# Mutating a minibinder against a Paenibacillus DUF1036 protein

A phenylalanine sits on a loop of this DUF1036 domain-containing protein from Paenibacillus, offering its flat, greasy ring to a binder. The site also includes a second phenylalanine, several leucines and two arginines.

Target sequence: MGFSFRNATNAPLFISFGYFNLLCRPTTFVKTGWYRVDPGQTRQVWSGFVGGQTFYYYAEDAFGRRWAGQFFTQVPSTPYRWCWDTGCSTCRTVGFRGIRLGLLVANFTLTLTTIRSARNAVGPVALPSKGISSLRKVPTGMPGKKQVGRPLLGGRTSNRLWLPPK

Starting binder, 87 residues: HQQQEEEELEEKLEKFQFYGLIAAQLAQHYEETGDEGALRLARRYVRKMKRMMEENPKIRKMMEENFPQFLNVDDEEFLRLLVKLYQ

Co-folded model of the target and the binder:
Amino acid sequence: MGFSFRNATNAPLFISFGYFNLLCRPTTFVKTGWYRVDPGQTRQVWSGFVGGQTFYYYAEDAFGRRWAGQFFTQVPSTPYRWCWDTGCSTCRTVGFRGIRLGLLVANFTLTLTTIRSARNAVGPVALPSKGISSLRKVPTGMPGKKQVGRPLLGGRTSNRLWLPPK
Amino acid sequence: HQQQEEEELEEKLEKFQFYGLIAAQLAQHYEETGDEGALRLARRYVRKMKRMMEENPKIRKMMEENFPQFLNVDDEEFLRLLVKLYQ
Repeated sequence: MGFSFRNATNAPLFISFGYFNLLCRPTTFVKTGWYRVDPGQTRQVWSGFVGGQTFYYYAEDAFGRRWAGQFFTQVPSTPYRWCWDTGCSTCRTVGFRGIRLGLLVANFTLTLTTIRSARNAVGPVALPSKGISSLRKVPTGMPGKKQVGRPLLGGRTSNRLWLPPK
Repeated sequence: HQQQEEEELEEKLEKFQFYGLIAAQLAQHYEETGDEGALRLARRYVRKMKRMMEENPKIRKMMEENFPQFLNVDDEEFLRLLVKLYQ
């Protein structure tokens, strides 16, 4: 069981991953990174049953390619494991993509690649291992229903940080 | 002609599964910190899930087909299995 990323590009990827955690407030999600995934590697970032959950991800490479979406939050340049609403004065704002898995999906792999998305462009795309039918609509208001503002979460409980993923 | 019953079942299944995730996270928090309040709340979510299985034959059938280890166990074993499922 688990959630994995496969890097089908020619460059190392640096991935941030978001998952539900009821101890985070007001947005009950954790964001954590940076997972390095080298070309051709598959790396697990979540161990356990994935079905019925919404996850978030953001990825970038050294060539400026970004797997980015509409769920904005701040991220640091160093490894981290923060509640979604945590930020800092030196952080940058990036947009995570959301992915919601079907109820009985026990494990899942998301392949990050670049393809021509039209006759004239190469775009960062993500290919689900179970096909599109295993996906459900992501709630539009979660996480980051509002634009990321100044961090309100600086206290011990909201910033109860763990070691970064390896 | 709309499949309103199918939409209502999907909503219940989502709630049912979400209760399982919440219970597992509360129990994991108890294991890490000793917070007895977290454990008591986790048990309440297990009882909600059991009630939903009793009240919804289609939920019970889904569990029989896909997660038979959760059937006919006490609340503590149910919670242990949830923690294992989400680890």

All structures here were computed, and every effect on binding was judged from those models, without measurement.

At the start, the binder's first helix ran past target Phe20, Leu22, Arg100 and Leu103, while its tail and the loop residue Phe67 met the phenylalanine on the target's loop, Phe49. Each step mutated the running best and was compared with it.

## Step 1: Phe67Leu/Leu85Ala

This pair was predicted to be harmful. Both binder residues had rested against target Phe49, and Leu85 also touched Met1 and made a backbone hydrogen bond to Phe49. Leu67 lost steady contact and Ala85 only grazed the target, suggesting that the smaller side chains left the ring poorly covered.

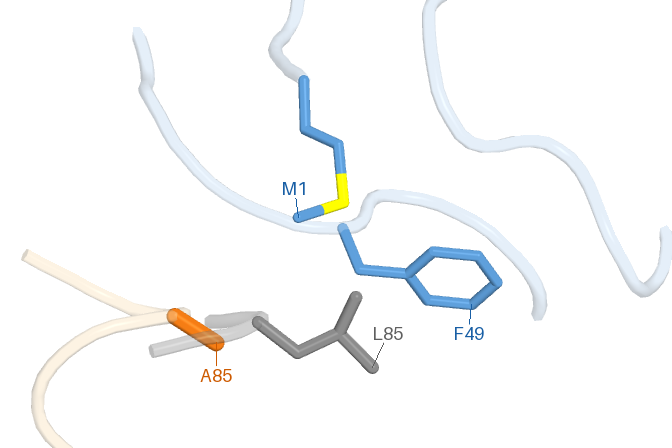
Leu85Ala near target Met1 and Phe49, with the old side chain gray, the new one orange and target residues blue. These views use one predicted model apiece and draw its polar contacts as dashes; the text counts only contacts that most of the models share.

## Step 2: Glu14Asp/Phe67His

The prediction here was very harmful, with no reliable placement of the binder. Glu14, on the first helix, had formed a salt bridge with target Arg100. Aspartate has a shorter reach, and histidine is a more polar partner for target Phe49, so either could have contributed.

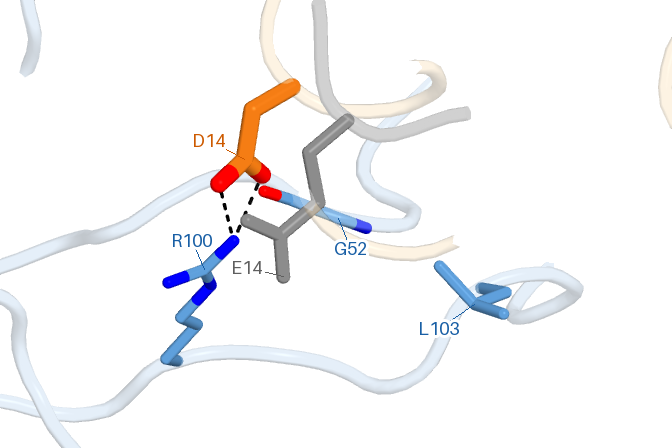
Glu14Asp with target Gly52, Arg100 and Leu103.

## Step 3: Leu21Arg/Gln25Phe

These first-helix mutations were predicted to be severely harmful and left the binding mode uncertain. Leu21 had lain against target Phe20 and Gln53, while Gln25 hydrogen-bonded to the backbone of Phe20 and Leu22. Arginine brings charge to a greasy contact, and phenylalanine cannot make those bonds.

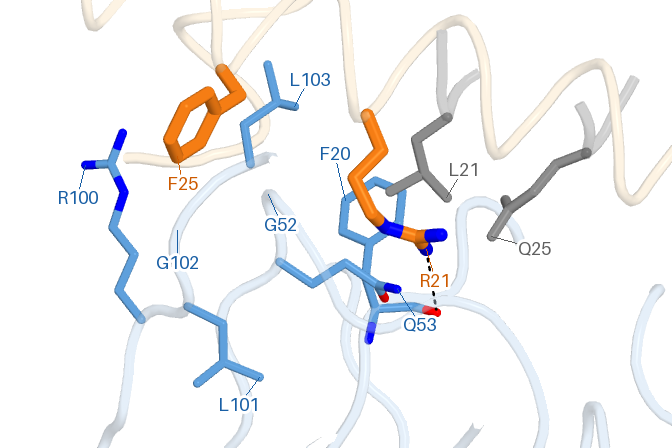
Leu21Arg/Gln25Phe near target Phe20, Gln53 and Arg100.

## Step 4: Leu13Lys/Ala27Gly

Predicted to be helpful, this pair became the running best. Lys13 touched target Leu103 as the leucine had, plausibly through the hydrocarbon part of its side chain. Position 27, also on the first helix, made no steady contact before or after. The contacts don't explain the gain.

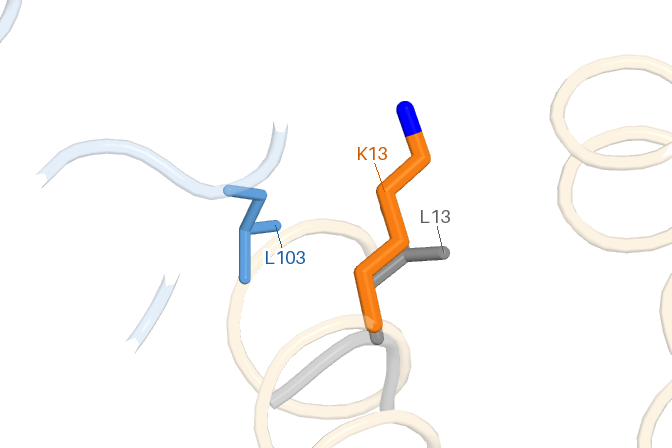
Leu13Lys beside target Leu103.

## Step 5: Phe18His/Met62Phe

Together these were predicted to be harmful. His18 still met target Phe20, and Phe62, on the third helix, extended the methionine's contact with Leu104 to Val105 and Ala106. But the binder moved, gaining some contacts while losing those from Leu21 to target Gln53, Asn66 to Leu104 and Leu85 to Met1.

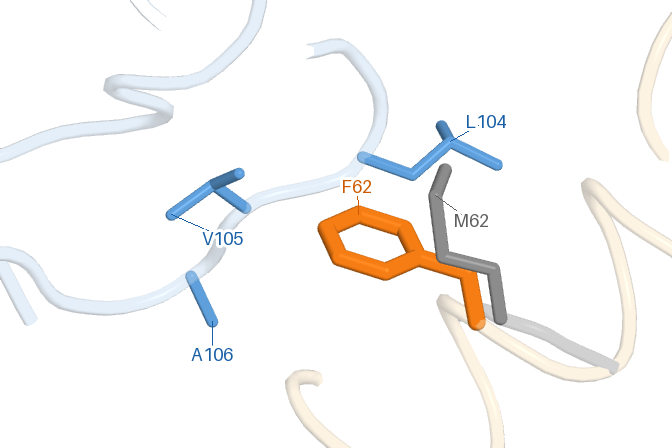
Met62Phe with target Leu104, Val105 and Ala106, the old binder overlaid on the new pose.

## Step 6: Glu32Arg/Tyr86Val

This combination was predicted to be very harmful, and no trustworthy complex emerged. Glu32, on the first helix, had no steady target contact, whereas Tyr86, on the fourth, had leaned on target Phe49. Losing that ring is a plausible cause, though the charge reversal may also have mattered.

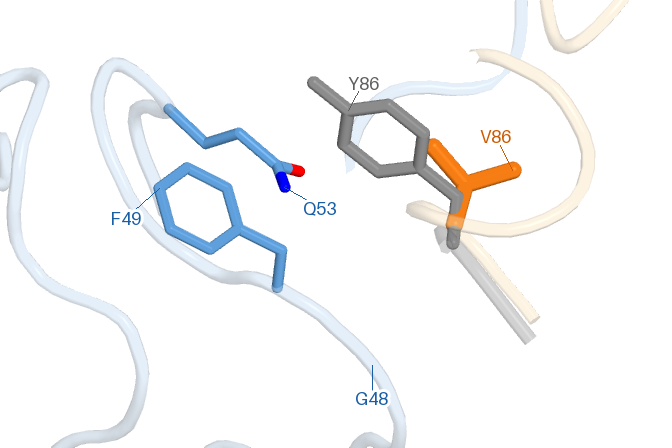
Tyr86Val near target Gly48, Phe49 and Gln53.

## Step 7: Phe18Tyr/Phe67His

A strongly harmful effect was predicted, and the binder's position became uncertain. The original rings had met target Phe20 and Phe49 respectively, and both replacements were more polar. His67 also featured in step 2, which casts suspicion on it without isolating it.

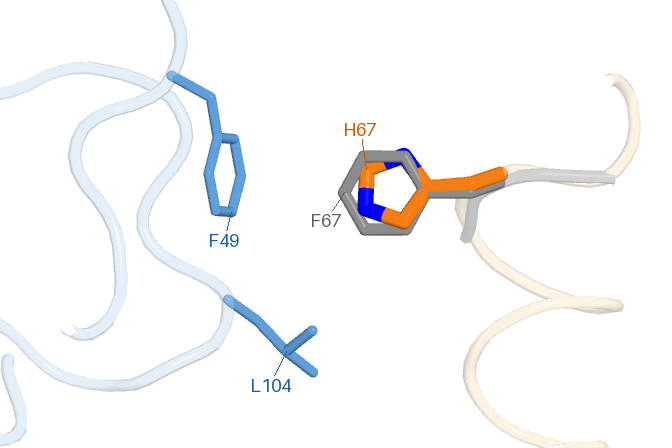
Phe67His near target Phe49 and Leu104, the variant overlaid on the earlier design's pose.

## Step 8: Gln17Leu/Asp74Ser

These mutations were predicted to be very helpful and were carried forward into the running best. Gln17, on the first helix, had touched target Leu103 and hydrogen-bonded to the Gly51 backbone. Leu17 gave up the bond but kept the Leu103 contact as the binder repositioned. Loop position 74 had no steady contact in either form. A better hydrophobic match at 17 is an attractive explanation, but Ser74 may share the credit.

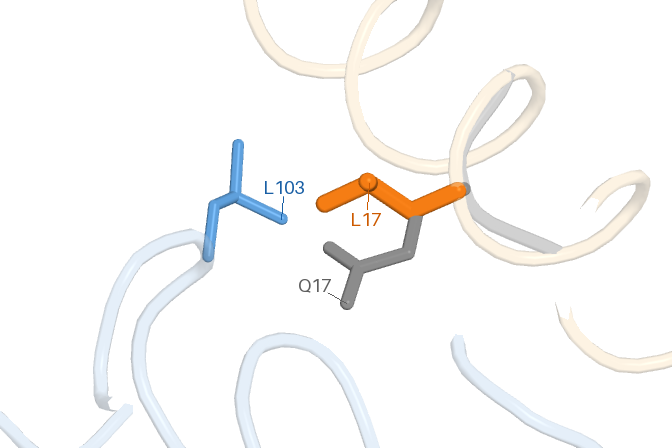
Gln17Leu beside target Leu103, the old binder overlaid on the new pose.

## Step 9: Glu11Asp/Leu17Ile

This pair was predicted to be harmless but no improvement, so it was not kept. Position 11, on the first helix, still lacked a steady contact. Ile17 only brushed target Phe49, Gly51 and Leu103, hinting that leucine's exact fit was dispensable.

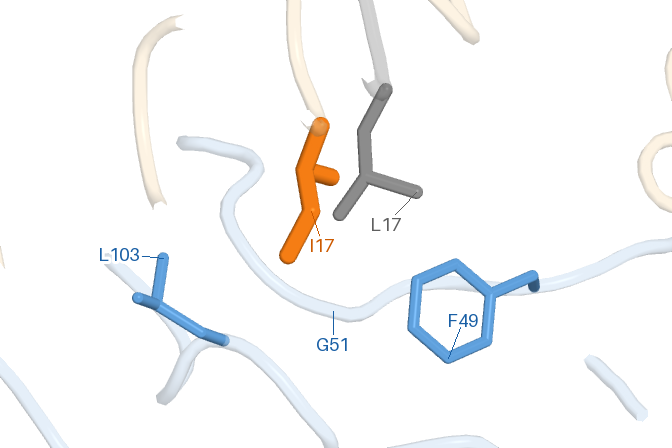
Leu17Ile with target Phe49, Gly51 and Leu103.

## Step 10: Glu14Leu/Leu17Ile

The predicted effect was neutral. In the running best, Glu14 formed salt bridges with target Arg100 and Arg136 and touched Leu103. Leu14 lost the bridges and lay against Gly52 and Leu103, while Ile17 again made only glancing contact. The charge pairing appeared replaceable in this design.

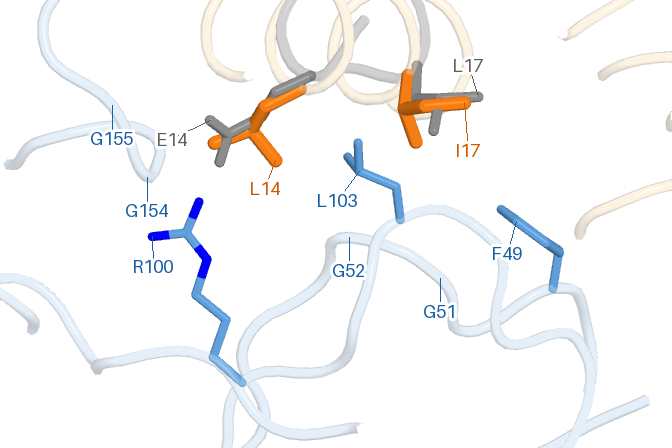
Glu14Leu/Leu17Ile near target Phe49, Gly52, Arg100 and Leu103.

## Step 11: Leu26Arg/Leu41Ile

The models predicted this pair to be harmful. Arg26, on the first helix, retained the contact with target Leu22, though the binder shifted. Position 41, on the second helix, had no steady contact either way. Charge beside a leucine may be unfavorable, or the branched isoleucine may have disturbed the binder's fold.

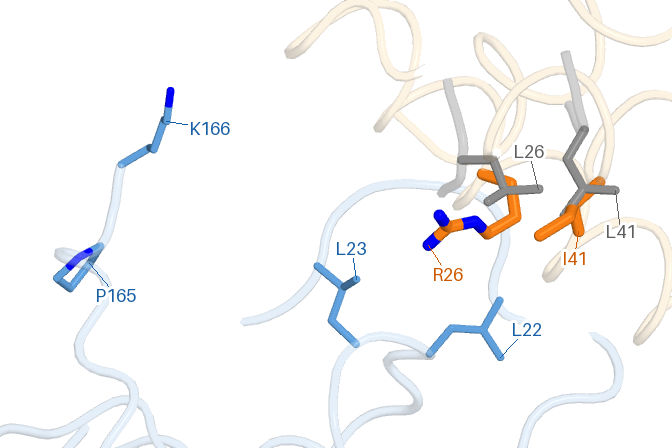
Leu26Arg/Leu41Ile with target Leu22 and Leu23.

## Step 12: Glu14Gln/Phe18Leu

These came out as harmless in the prediction, leaving the running best unchanged. Gln14 traded the salt bridges for a hydrogen bond to the target's Gly52 backbone and still touched Leu103. Leu18 lost steady contact with target Phe20, so that ring pairing was apparently optional here.

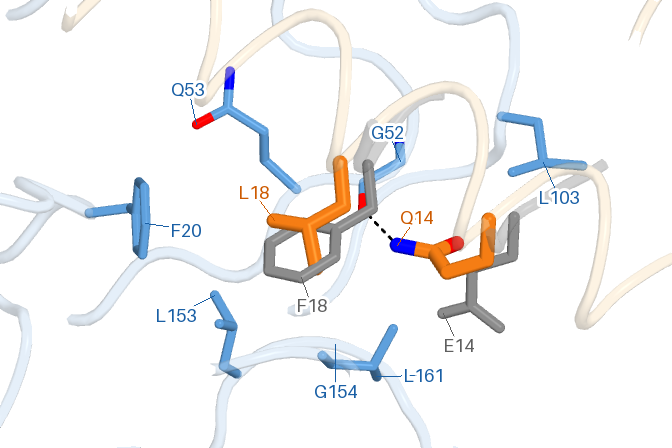
Glu14Gln/Phe18Leu near target Phe20, Gly52 and Leu103.

## Step 13: Leu17Phe/Phe67Val

Little change was predicted for this pair. Val67 no longer reached target Phe49, and binder Asn66 lost Leu104. Phe17, however, touched both Leu103 and Phe49, so the new ring may have compensated for the one removed.

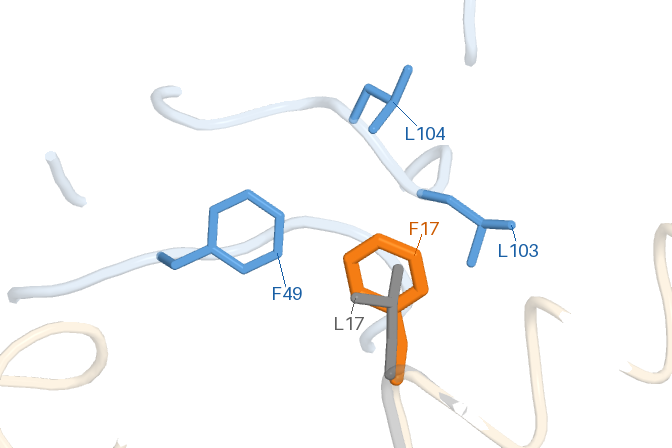
Leu17Phe with target Phe49, Leu103 and Leu104.

## Step 14: Ile22Pro/Tyr86Gln

This pair was predicted to be severely harmful, yielding no dependable binding mode. Binder Ile22 had sat against target Phe20 and Leu22, and proline there could kink the first helix. Gln86 meanwhile removed an aromatic partner of target Phe49.

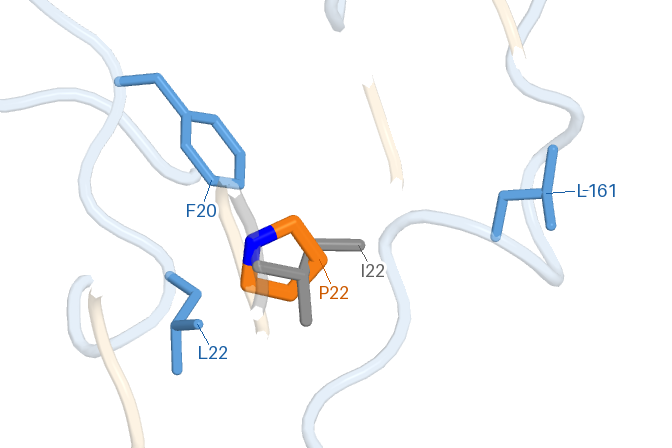
Ile22Pro near target Phe20 and Leu22, the variant overlaid on the earlier design's pose.

## Step 15: Leu17Met/Tyr19Asn

The prediction was harmless, with no gain to keep. Flexible Met17 reached target Phe49 as well as Leu103, while binder Glu14 lost its bridge to Arg136. Neighboring binder position 19 had no steady contact as either residue.

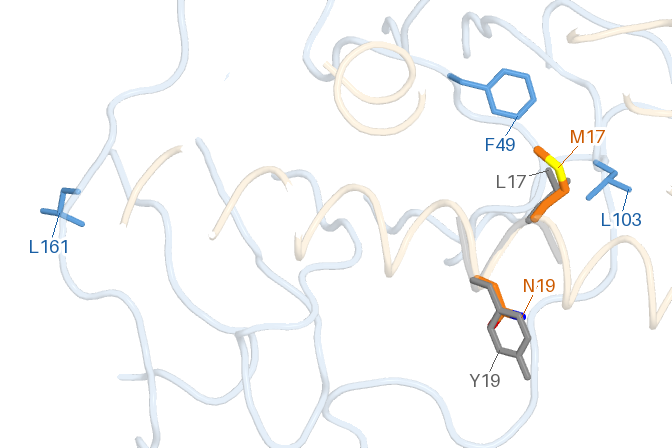
Leu17Met/Tyr19Asn with target Phe49, Leu103 and Leu161.

## Step 16: Phe67Leu/Tyr86Phe

Though chemically conservative, these mutations were predicted to be very harmful. Phe86 stayed against target Phe49, but Leu67 lost it and the binder moved. Unlike in step 13, no new ring arrived to compensate. The missing tyrosine hydroxyl may also have mattered, although the contacts show no role for it.

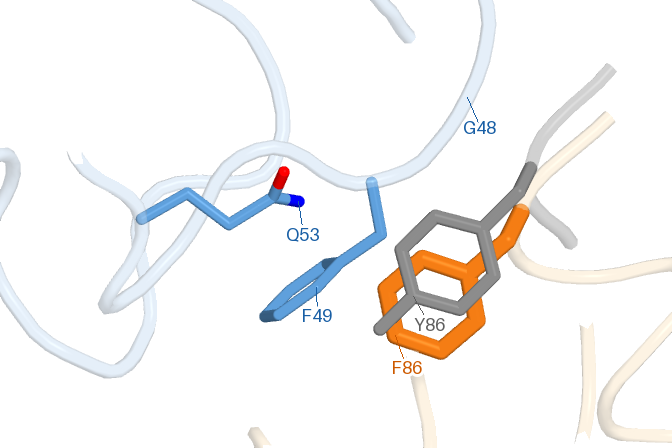
Tyr86Phe beside target Gly48, Phe49 and Gln53.

## Step 17: Gln25Val/Met62Phe

A large harmful effect was predicted. Val25 still touched target Phe20 but lost the Leu22 contact and the hydrogen bonds to both residues' backbone. Phe62 met Leu104 as methionine had. The lost bonds are a likely cause, though Phe62 was also part of the harmful pair in step 5.

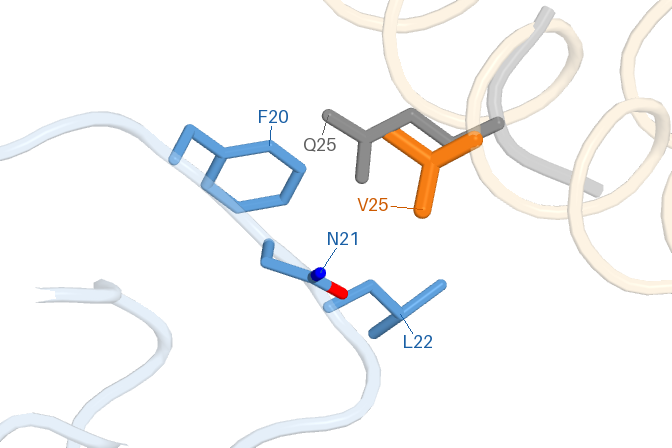
Gln25Val with target Phe20, Asn21 and Leu22.

## What this target wants

The overall best was the design from step 8, carrying Leu13Lys/Gln17Leu/Ala27Gly/Asp74Ser. It was predicted to bind far better than the start, with a confidently modelled interface.

Final sequence: HQQQEEEELEEKKEKFLFYGLIAAQLGQHYEETGDEGALRLARRYVRKMKRMMEENPKIRKMMEENFPQFLNVSDEEFLRLLVKLYQ

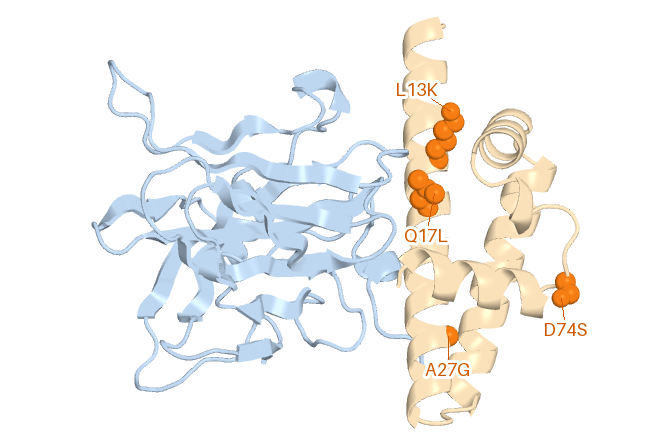
The final complex, with the target pale blue, the binder pale orange and side chains that differ from the start as orange spheres.

Because mutations came in pairs, individual preferences remain inferences. The predictions favor surrounding target Phe49 with large hydrophobic side chains: binder Phe67, Leu85 and Tyr86. Every pair that altered Tyr86 fared badly, and losing Phe67 was tolerated only alongside Phe17.

Along the first helix, they favor Gln25 to hydrogen-bond with the target backbone at Phe20 and Leu22, with hydrophobic Leu21, Ile22 and Leu26 around it. Near target Leu103, they favor Lys13 and a hydrophobic residue at 17, where leucine, isoleucine, phenylalanine and methionine performed similarly. In the improved design, position 14 accepted glutamate, glutamine or leucine, and position 18 accepted leucine.

The predictions argue against polar rings at binder positions 18 and 67, arginine at 21 or 26, proline at 22, and phenylalanine in place of Met62 beside target Leu104.